The target was a DUF4347 domain-containing protein from Alphaproteobacteria.

Target sequence: MIIAACTDDRMVEDIARDAAKGNHHVFGEWYKVFDRDIPDLRPTEKLFIVAHGAAFGDEGQPVIGSKGDDFYLTARDLNKNLTILPEGYSGGVYVYACLSATPGAGGLSFVESYKALIGPSFPKMSAWGQTGKPSGPLPPPTDKSWVEARGGK

Starting minibinder sequence: MKFFFSALFILYKLRELLKRGKSLEEIAEELKEEAEYAEENDGATVSLEVEDGKLYVSADGPDQDTVEGRLKRVKEKIEKNYNVSIEI

This is the structural model for those sequences.
């Protein structure tokens, strides 16, 4: 499953749509935030979140979301609002956003903060991010550009 | 299942629907499902009413103190640009 978490830029939507069309067996269906209801994940289904990102976006906290300040998520926001993880979920959450695996002011990246918050409820889940400025097609989950959140084992 | 059910994210969806040029009546109807979901899941208490061409929104939830600054910013941006009144 792919979620396009952006309200002001077609680039994020185009990446999500192109991945879902070109590699449906890898990524599954794509959804845009605020467009329609997003179904629950299967217990082992990989989730890809495509967004813009910043390591110091909200009071020094990492954020993902829109290109501007219209809409953004902290790791806490994602943990509270991403309600599609089934009981016992053991899949991976892959955050394709700038600096989503790069530490913010608190010393944790977006995906490290997310894993720390959700880990008690979903101990078998893994979280993955990017350390650079990802551009172009959404990489498959086996791509070496994916960085697993610390403490994810 | 709904992706967002907190007061802040209901306001984010409100702003997105306004930017798409939907009528205030369409917005109130579409957000009614989000408000019901948020209440059923203890995320927020939200009411929406259109009166005299103005949308009145009230939103209260358990996470508002942690996001007070963000709530104020999105409220101000909406009220500045649209015929909407928001109480938080």
């Amino acid at each position: 499953m792919i979620i396009a978490a952006c309200t002001d830029d077609r680039m994020v939507e185009d990446i999500a749509r192109d991945a879902a069309k070109g590699n449906h067996h890898v990524f599954g269906e794509w959804y845009k935030v605020f467009d329609r209801d997003i179904p629950d994940l299967r217990p082992t289904e990989k989730l890809f979140i495509v967004a813009h990102g910043a390591a110091f976006g909200d009071e020094g906290q990492p954020v993902i979301g829109s290109k501007g300040d219209d809409f953004y998520l902290t790791a806490r926001d994602l943990n509270k609002n991403l309600t599609i993880l089934p009981e016992g979920y053991s899949g991976g959450v892959y955050v394709y956003a700038c600096l989503s695996a790069t530490p913010g002011a608190g010393g944790l990246s977006f995906v490290e903060s997310y894993k720390a918050l959700i880990g008690p409820s979903f101990p078998k889940m893994s979280a993955w991010g990017q350390t650079g400025k990802p551009s172009g097609p959404l990489p498959p989950p086996t791509d070496k550009s994916w960085v697993e959140a610390r403490g994810g084992k | 299942m709904k992706f967002f059910f907190s007061a802040l994210f209901i306001l984010y969806k409100l702003r997105e629907l306004l930017k798409r040029g939907k009528s205030l009546e369409e917005i109130a109807e579409e957000l009614k499902e989000e408000a019901e979901y948020a209440e059923e899941n203890d995320g927020a208490t939200v009411s929406l009413e259109v009166e005299d061409g103005k949308l009145y929104v009230s939103a209260d939830g358990p996470d508002q103190d942690t996001v007070e600054g963000r709530l104020k910013r999105v409220k101000e941006k909406i009220e500045k640009n649209y015929n909407v009144s928001i109480e938080i």

All structures and outcomes here were computed rather than measured, so every statement about binding is a prediction from a modeled interface.

The mutant Y12W+R70H ranked far worse than the starting design. In the binder's first helix, Tyr12 had rested against the target's Phe34, Asp70 and Phe71. In its third helix, Arg70 had lain on target Tyr72, hydrogen-bonded to that residue's backbone and formed a salt bridge with Asp77. The mutant could not be placed reliably on the target. Tryptophan is bulkier than tyrosine, and histidine is shorter than arginine and usually neutral, but neither replacement could be blamed alone.

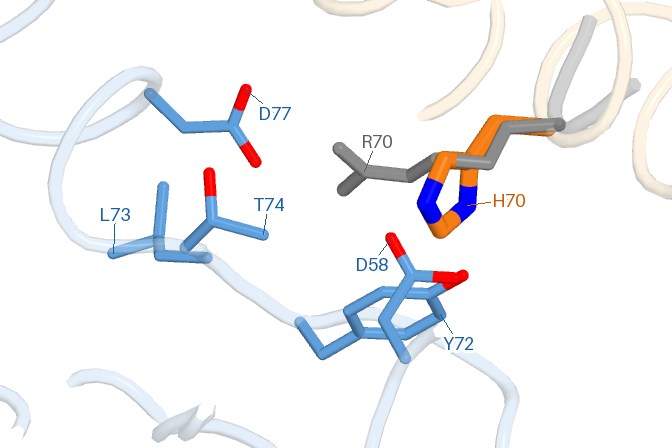
R70H is laid onto the earlier design's pose near target Tyr72 and Asp77, with the old side chain gray, the new one orange and target residues blue. Only one of the repeated predictions is pictured each time, with dashes for its possible hydrogen bonds; the text goes by what most predictions agree on, which may be fewer bonds.

With F9S, predicted affinity fell. The binder's Phe9, in the first helix, had covered target Phe71, Leu73, Asp77 and Asn81. The serine mutant had no dependable pose, plausibly because a small polar side chain could not fill this partly hydrophobic patch.

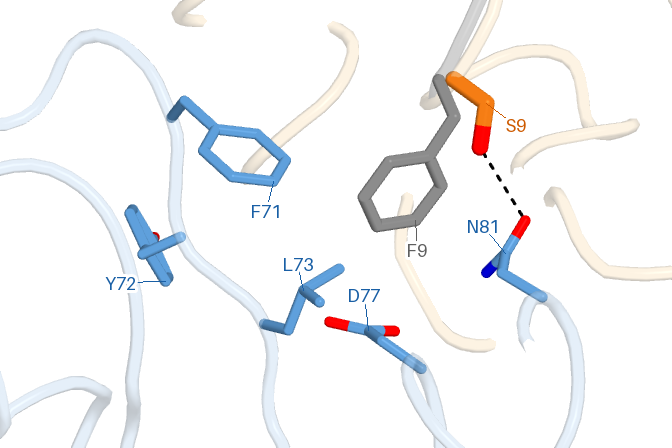
F9S is shown with target Phe71, Leu73, Asp77 and Asn81.

R70K was predicted to bind worse. Lysine kept the salt bridge to target Asp77 and the contact with Tyr72, and even paired with Asp58, but the hydrogen bond to the Tyr72 backbone disappeared. Positive charge was apparently not enough. Arginine's flat guanidinium group can donate hydrogen bonds in several directions at once, which may be what this site favored.

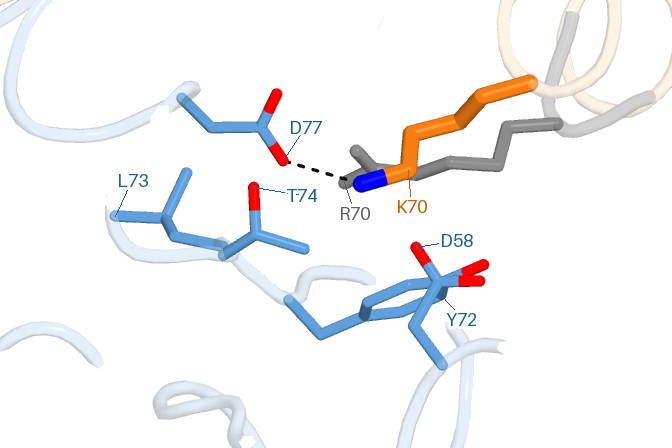
R70K is shown with target Asp58, Tyr72 and Asp77.

R70S was predicted to be severely damaging, and no reliable complex emerged. Serine has neither the charge to pair with target Asp77 nor arginine's reach toward Tyr72. This single replacement suggested that binder Arg70 was an anchor.

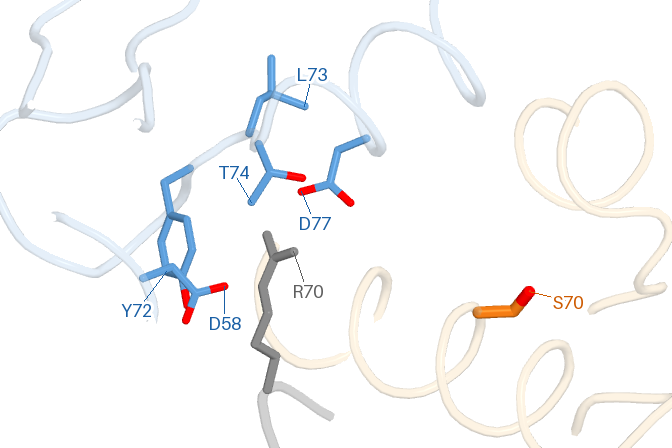
R70S is laid onto the earlier design's pose beside target Tyr72 and Asp77.

The mutant Y12L ranked worse. Leucine still touched target Phe71, but gave up tyrosine's contacts with Phe34 and Asp70. A broad ring seemed better able to span these target loops than a shorter, branched side chain.

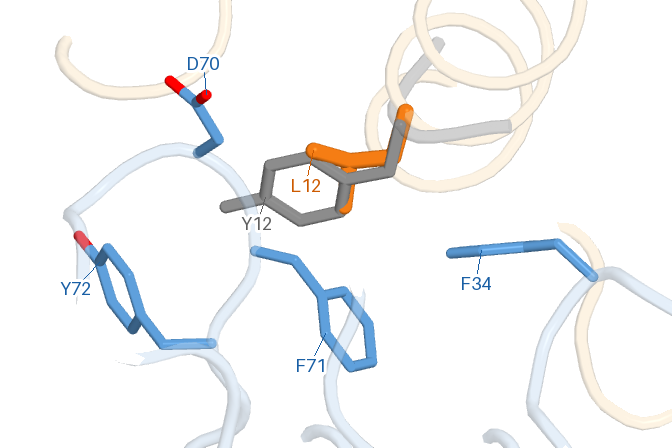
Y12L is shown with target Phe34, Asp70 and Phe71.

Predicted affinity also fell with F9N. Asparagine left the patch that binder Phe9 had covered and only grazed target Phe34. The binder's N-terminal loop rearranged, gaining contacts with target Asn81 and Phe34 while losing Leu82, and binder Glu16 came off Phe34. As with serine, a polar group appeared to be a poor substitute for a hydrophobic one.

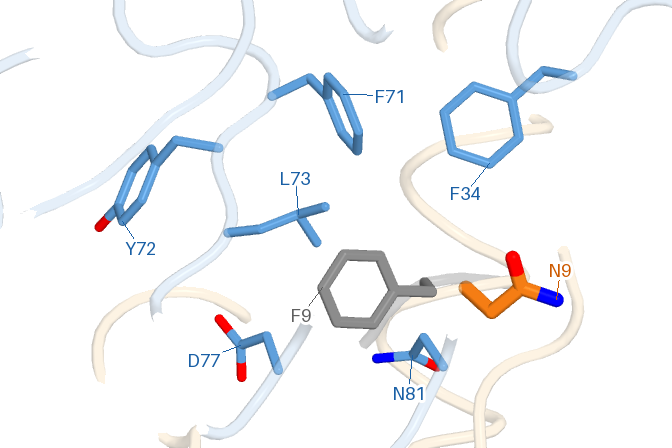
F9N is shown with target Phe34, Phe71, Leu73, Asp77 and Asn81.

M1I was predicted to be tolerated, with essentially no change in rank. The binder's Met1 had touched target Ile84 and made a backbone hydrogen bond with Ile38, whereas isoleucine lay against Thr83. Farther away, binder Lys19 lost its salt bridge to target Asp70, and binder Lys77 came into contact with that residue. The chain end seemed adaptable, and the starting design remained the best design so far.

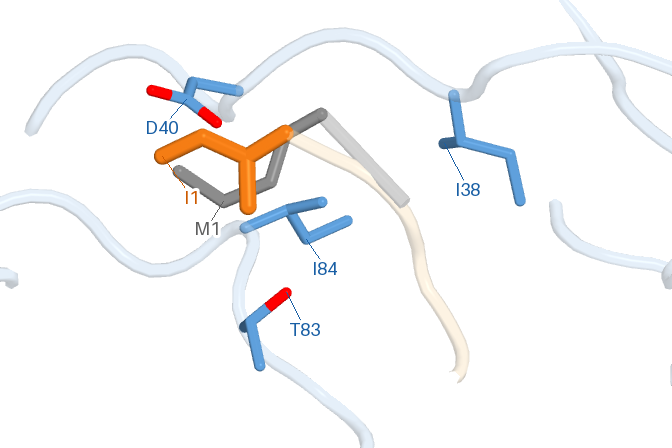
M1I is shown with target Ile38, Thr83 and Ile84.

R73K ranked about the same and was not kept. Arg73, in the binder's third helix, had hydrogen-bonded to target Tyr72, while lysine found no lasting partner. That bond apparently contributed little, in contrast to the one lost by the same replacement at position 70.

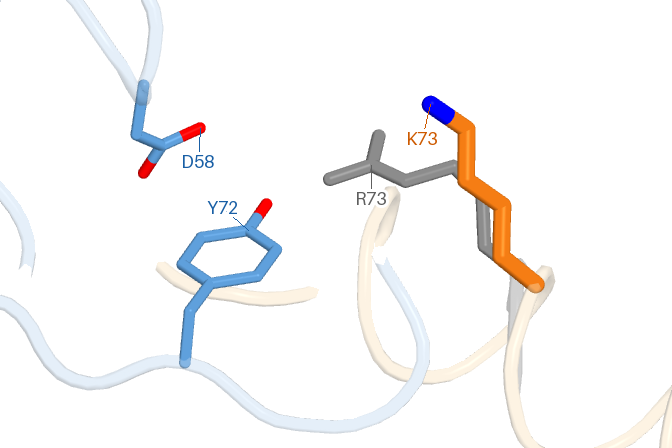
R73K is shown with target Asp58 and Tyr72.

The mutant E16Y+R70T was predicted to bind worse. In the binder's first helix, Tyr16 touched target Thr7 and Phe34 just as glutamate had. Thr70 hydrogen-bonded to target Asp77, but the salt bridge and the hold on Tyr72 were gone. Binder Phe9 also slipped off target Leu73 and Asn81, while new contacts formed with Asp70, Asp77 and Lys80. Given the earlier mutants, losing arginine was the likelier cause, although the tyrosine was never tested alone.

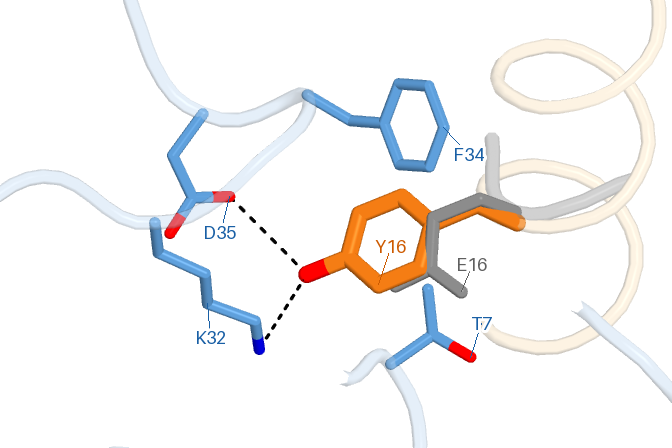
E16Y is shown with target Thr7 and Phe34.

F9Y ranked far worse and gave no trustworthy pose. Tyrosine adds only a hydroxyl to the ring that had sat against target Phe71 and Leu73. The site may have lacked room for that group, or a hydrogen-bonding partner for it.

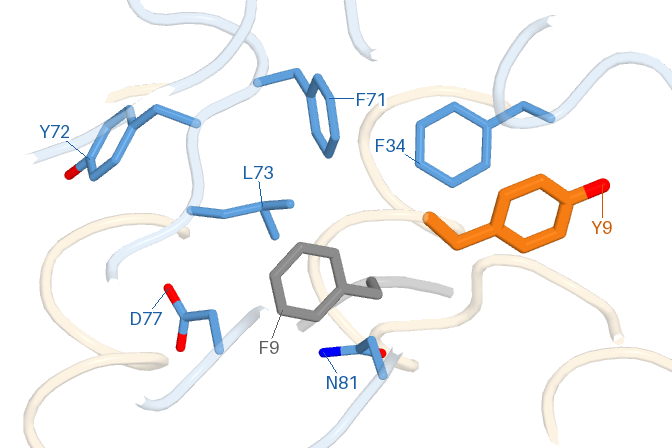
F9Y is shown with target Phe71, Leu73, Asp77 and Asn81.

With F9M, predicted affinity rose. Methionine kept the contacts with target Leu73, Asp77 and Asn81 but let go of Phe71, and binder Phe5 gained a contact with target Lys80. A flexible, nonpolar side chain may have fitted more comfortably than a rigid ring while avoiding the polarity of serine, asparagine and tyrosine. This became the best design so far.

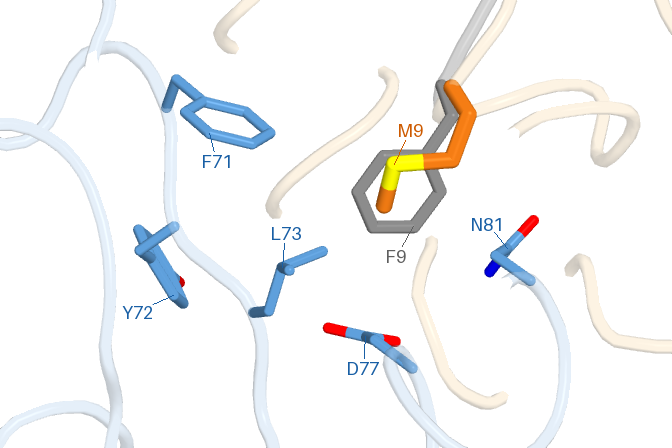
F9M is shown with target Phe71, Leu73, Asp77 and Asn81.

Added to that design, Y12F+R15L was predicted to be advantageous. Binder Phe12 retained tyrosine's contacts with target Phe34, Asp70 and Phe71 and also reached Tyr72. One helical turn along, Leu15 still lay against target Asp70, without arginine's salt bridge. A more hydrophobic helix face may have suited this aromatic surface, though the credit could not be divided between the replacements. Both were carried forward.

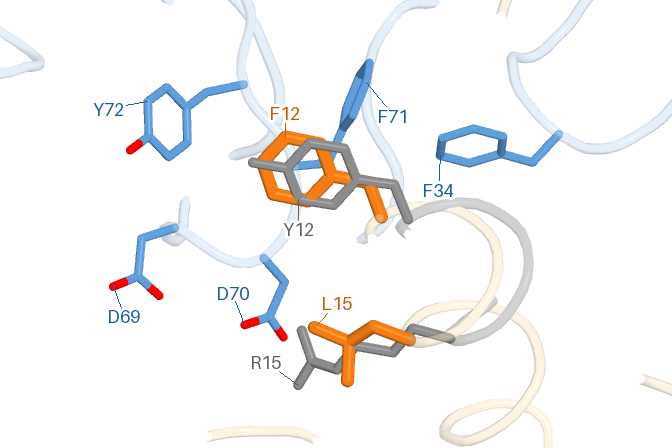
Y12F+R15L is shown with target Phe34, Asp70, Phe71 and Tyr72.

K2L ranked better still. In the best design so far, Lys2 of the N-terminal loop had formed a salt bridge with target Asp37 and a backbone hydrogen bond to Thr83. Leucine instead nestled against Ile38, Leu82 and Ile84, and its backbone bonded to that of Ile38. Binder Met1 now touched target Asp37 and made backbone hydrogen bonds to Asp40 and Thr83, while binder Phe3 withdrew from Ile3 and Leu82. Burying leucine in this hydrophobic cluster probably outweighed the lost charge pair, and the replacement was kept.

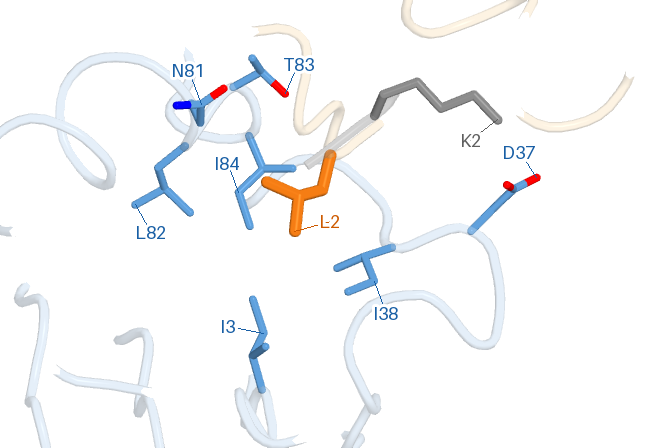
K2L is shown with target Asp37, Ile38, Leu82, Thr83 and Ile84.

L2Q was predicted to bind worse than this new design. Glutamine left the hydrophobic cluster and made only a backbone hydrogen bond to target Thr83. Binder Phe3 moved back against target Ile3, Ile38 and Leu82, and binder Met1 lost its new contacts. Polar side chains at position 2, charged or not, thus seemed to favor a less effective arrangement of the loop.

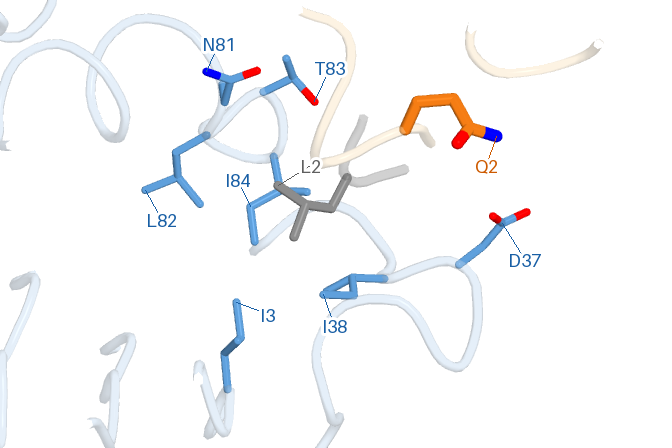
L2Q is shown with target Ile38, Leu82, Thr83 and Ile84.

Predicted affinity fell sharply with M9F, which restored the original residue. The ring regained target Phe71 and kept Leu73, Asp77 and Asn81. However, binder Ser6 lost its backbone hydrogen bond to Asn81, and Tyr37 in the binder's second helix left target Thr83. The ring may have pushed its neighbors out of place, although these contacts did not fully explain so large a drop.

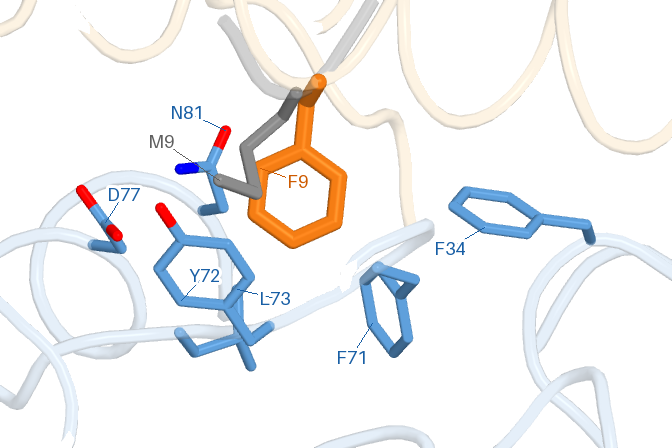
M9F is shown with target Phe71, Leu73, Asp77 and Asn81.

The mutant S6N+L15F ranked far worse than the best design so far. Ser6, in the loop before the binder's first helix, had touched target Lys80 and hydrogen-bonded to Asn81 through both backbone and side chain. Asparagine only brushed Asn81, while Phe15 lay against target Asp70 as leucine had. Binder Leu2 and Tyr37 also lost target Ile84 and Thr83, respectively, though binder Met1 gained a backbone bond with Ile38. The broken serine bonds offered the more obvious explanation, but neither replacement was isolated.

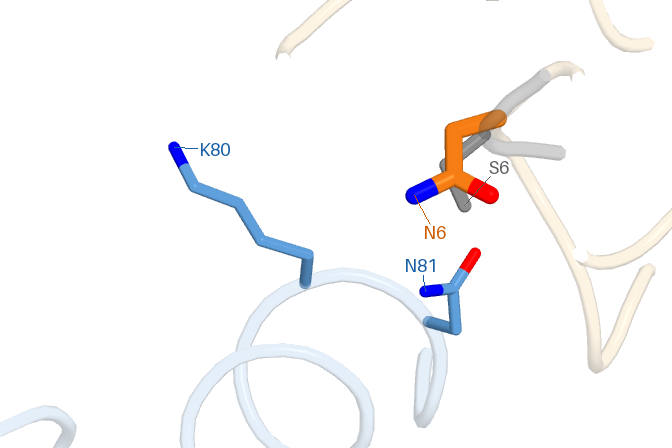
S6N is shown with target Lys80 and Asn81.

The best design overall carried K2L+F9M+Y12F+R15L. It ranked far better than the starting design, and its interface was modeled with confidence.

Final sequence: MLFFFSALMILFKLLELLKRGKSLEEIAEELKEEAEYAEENDGATVSLEVEDGKLYVSADGPDQDTVEGRLKRVKEKIEKNYNVSIEI

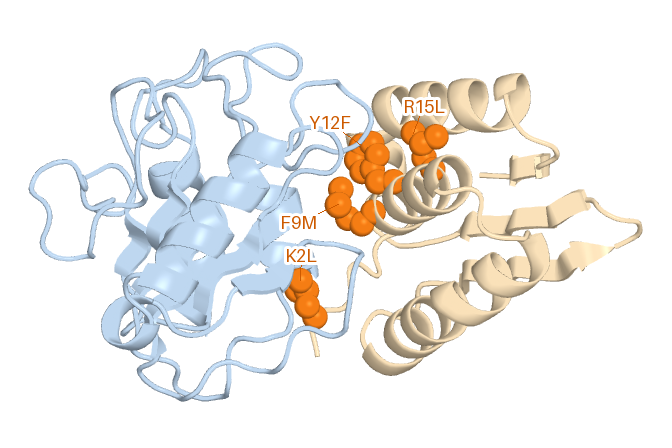
The final complex is shown with the target pale blue, the binder pale orange and the side chains that differ from the start as orange spheres.

Taken together, the predictions favored a binder that combined well-fitted hydrophobic side chains with precise polar anchors. They favored leucine at binder position 2, against target Ile38, Leu82 and Ile84, and flexible methionine at position 9, against Leu73, Asp77 and Asn81. Position 12 did best with an aromatic ring beside target Phe71 and Tyr72, specifically phenylalanine accompanied by leucine at 15. Position 70 called for arginine, joining target Tyr72 and Asp77. Ser6, bonded to target Asn81, also looked worth keeping, on less direct evidence, whereas positions 1 and 73 tolerated conservative replacements.

The predictions argued against lysine or glutamine at position 2, polar side chains or rigid rings at 9, leucine at 12, and any of the tested substitutes for Arg70, even one that kept its charge.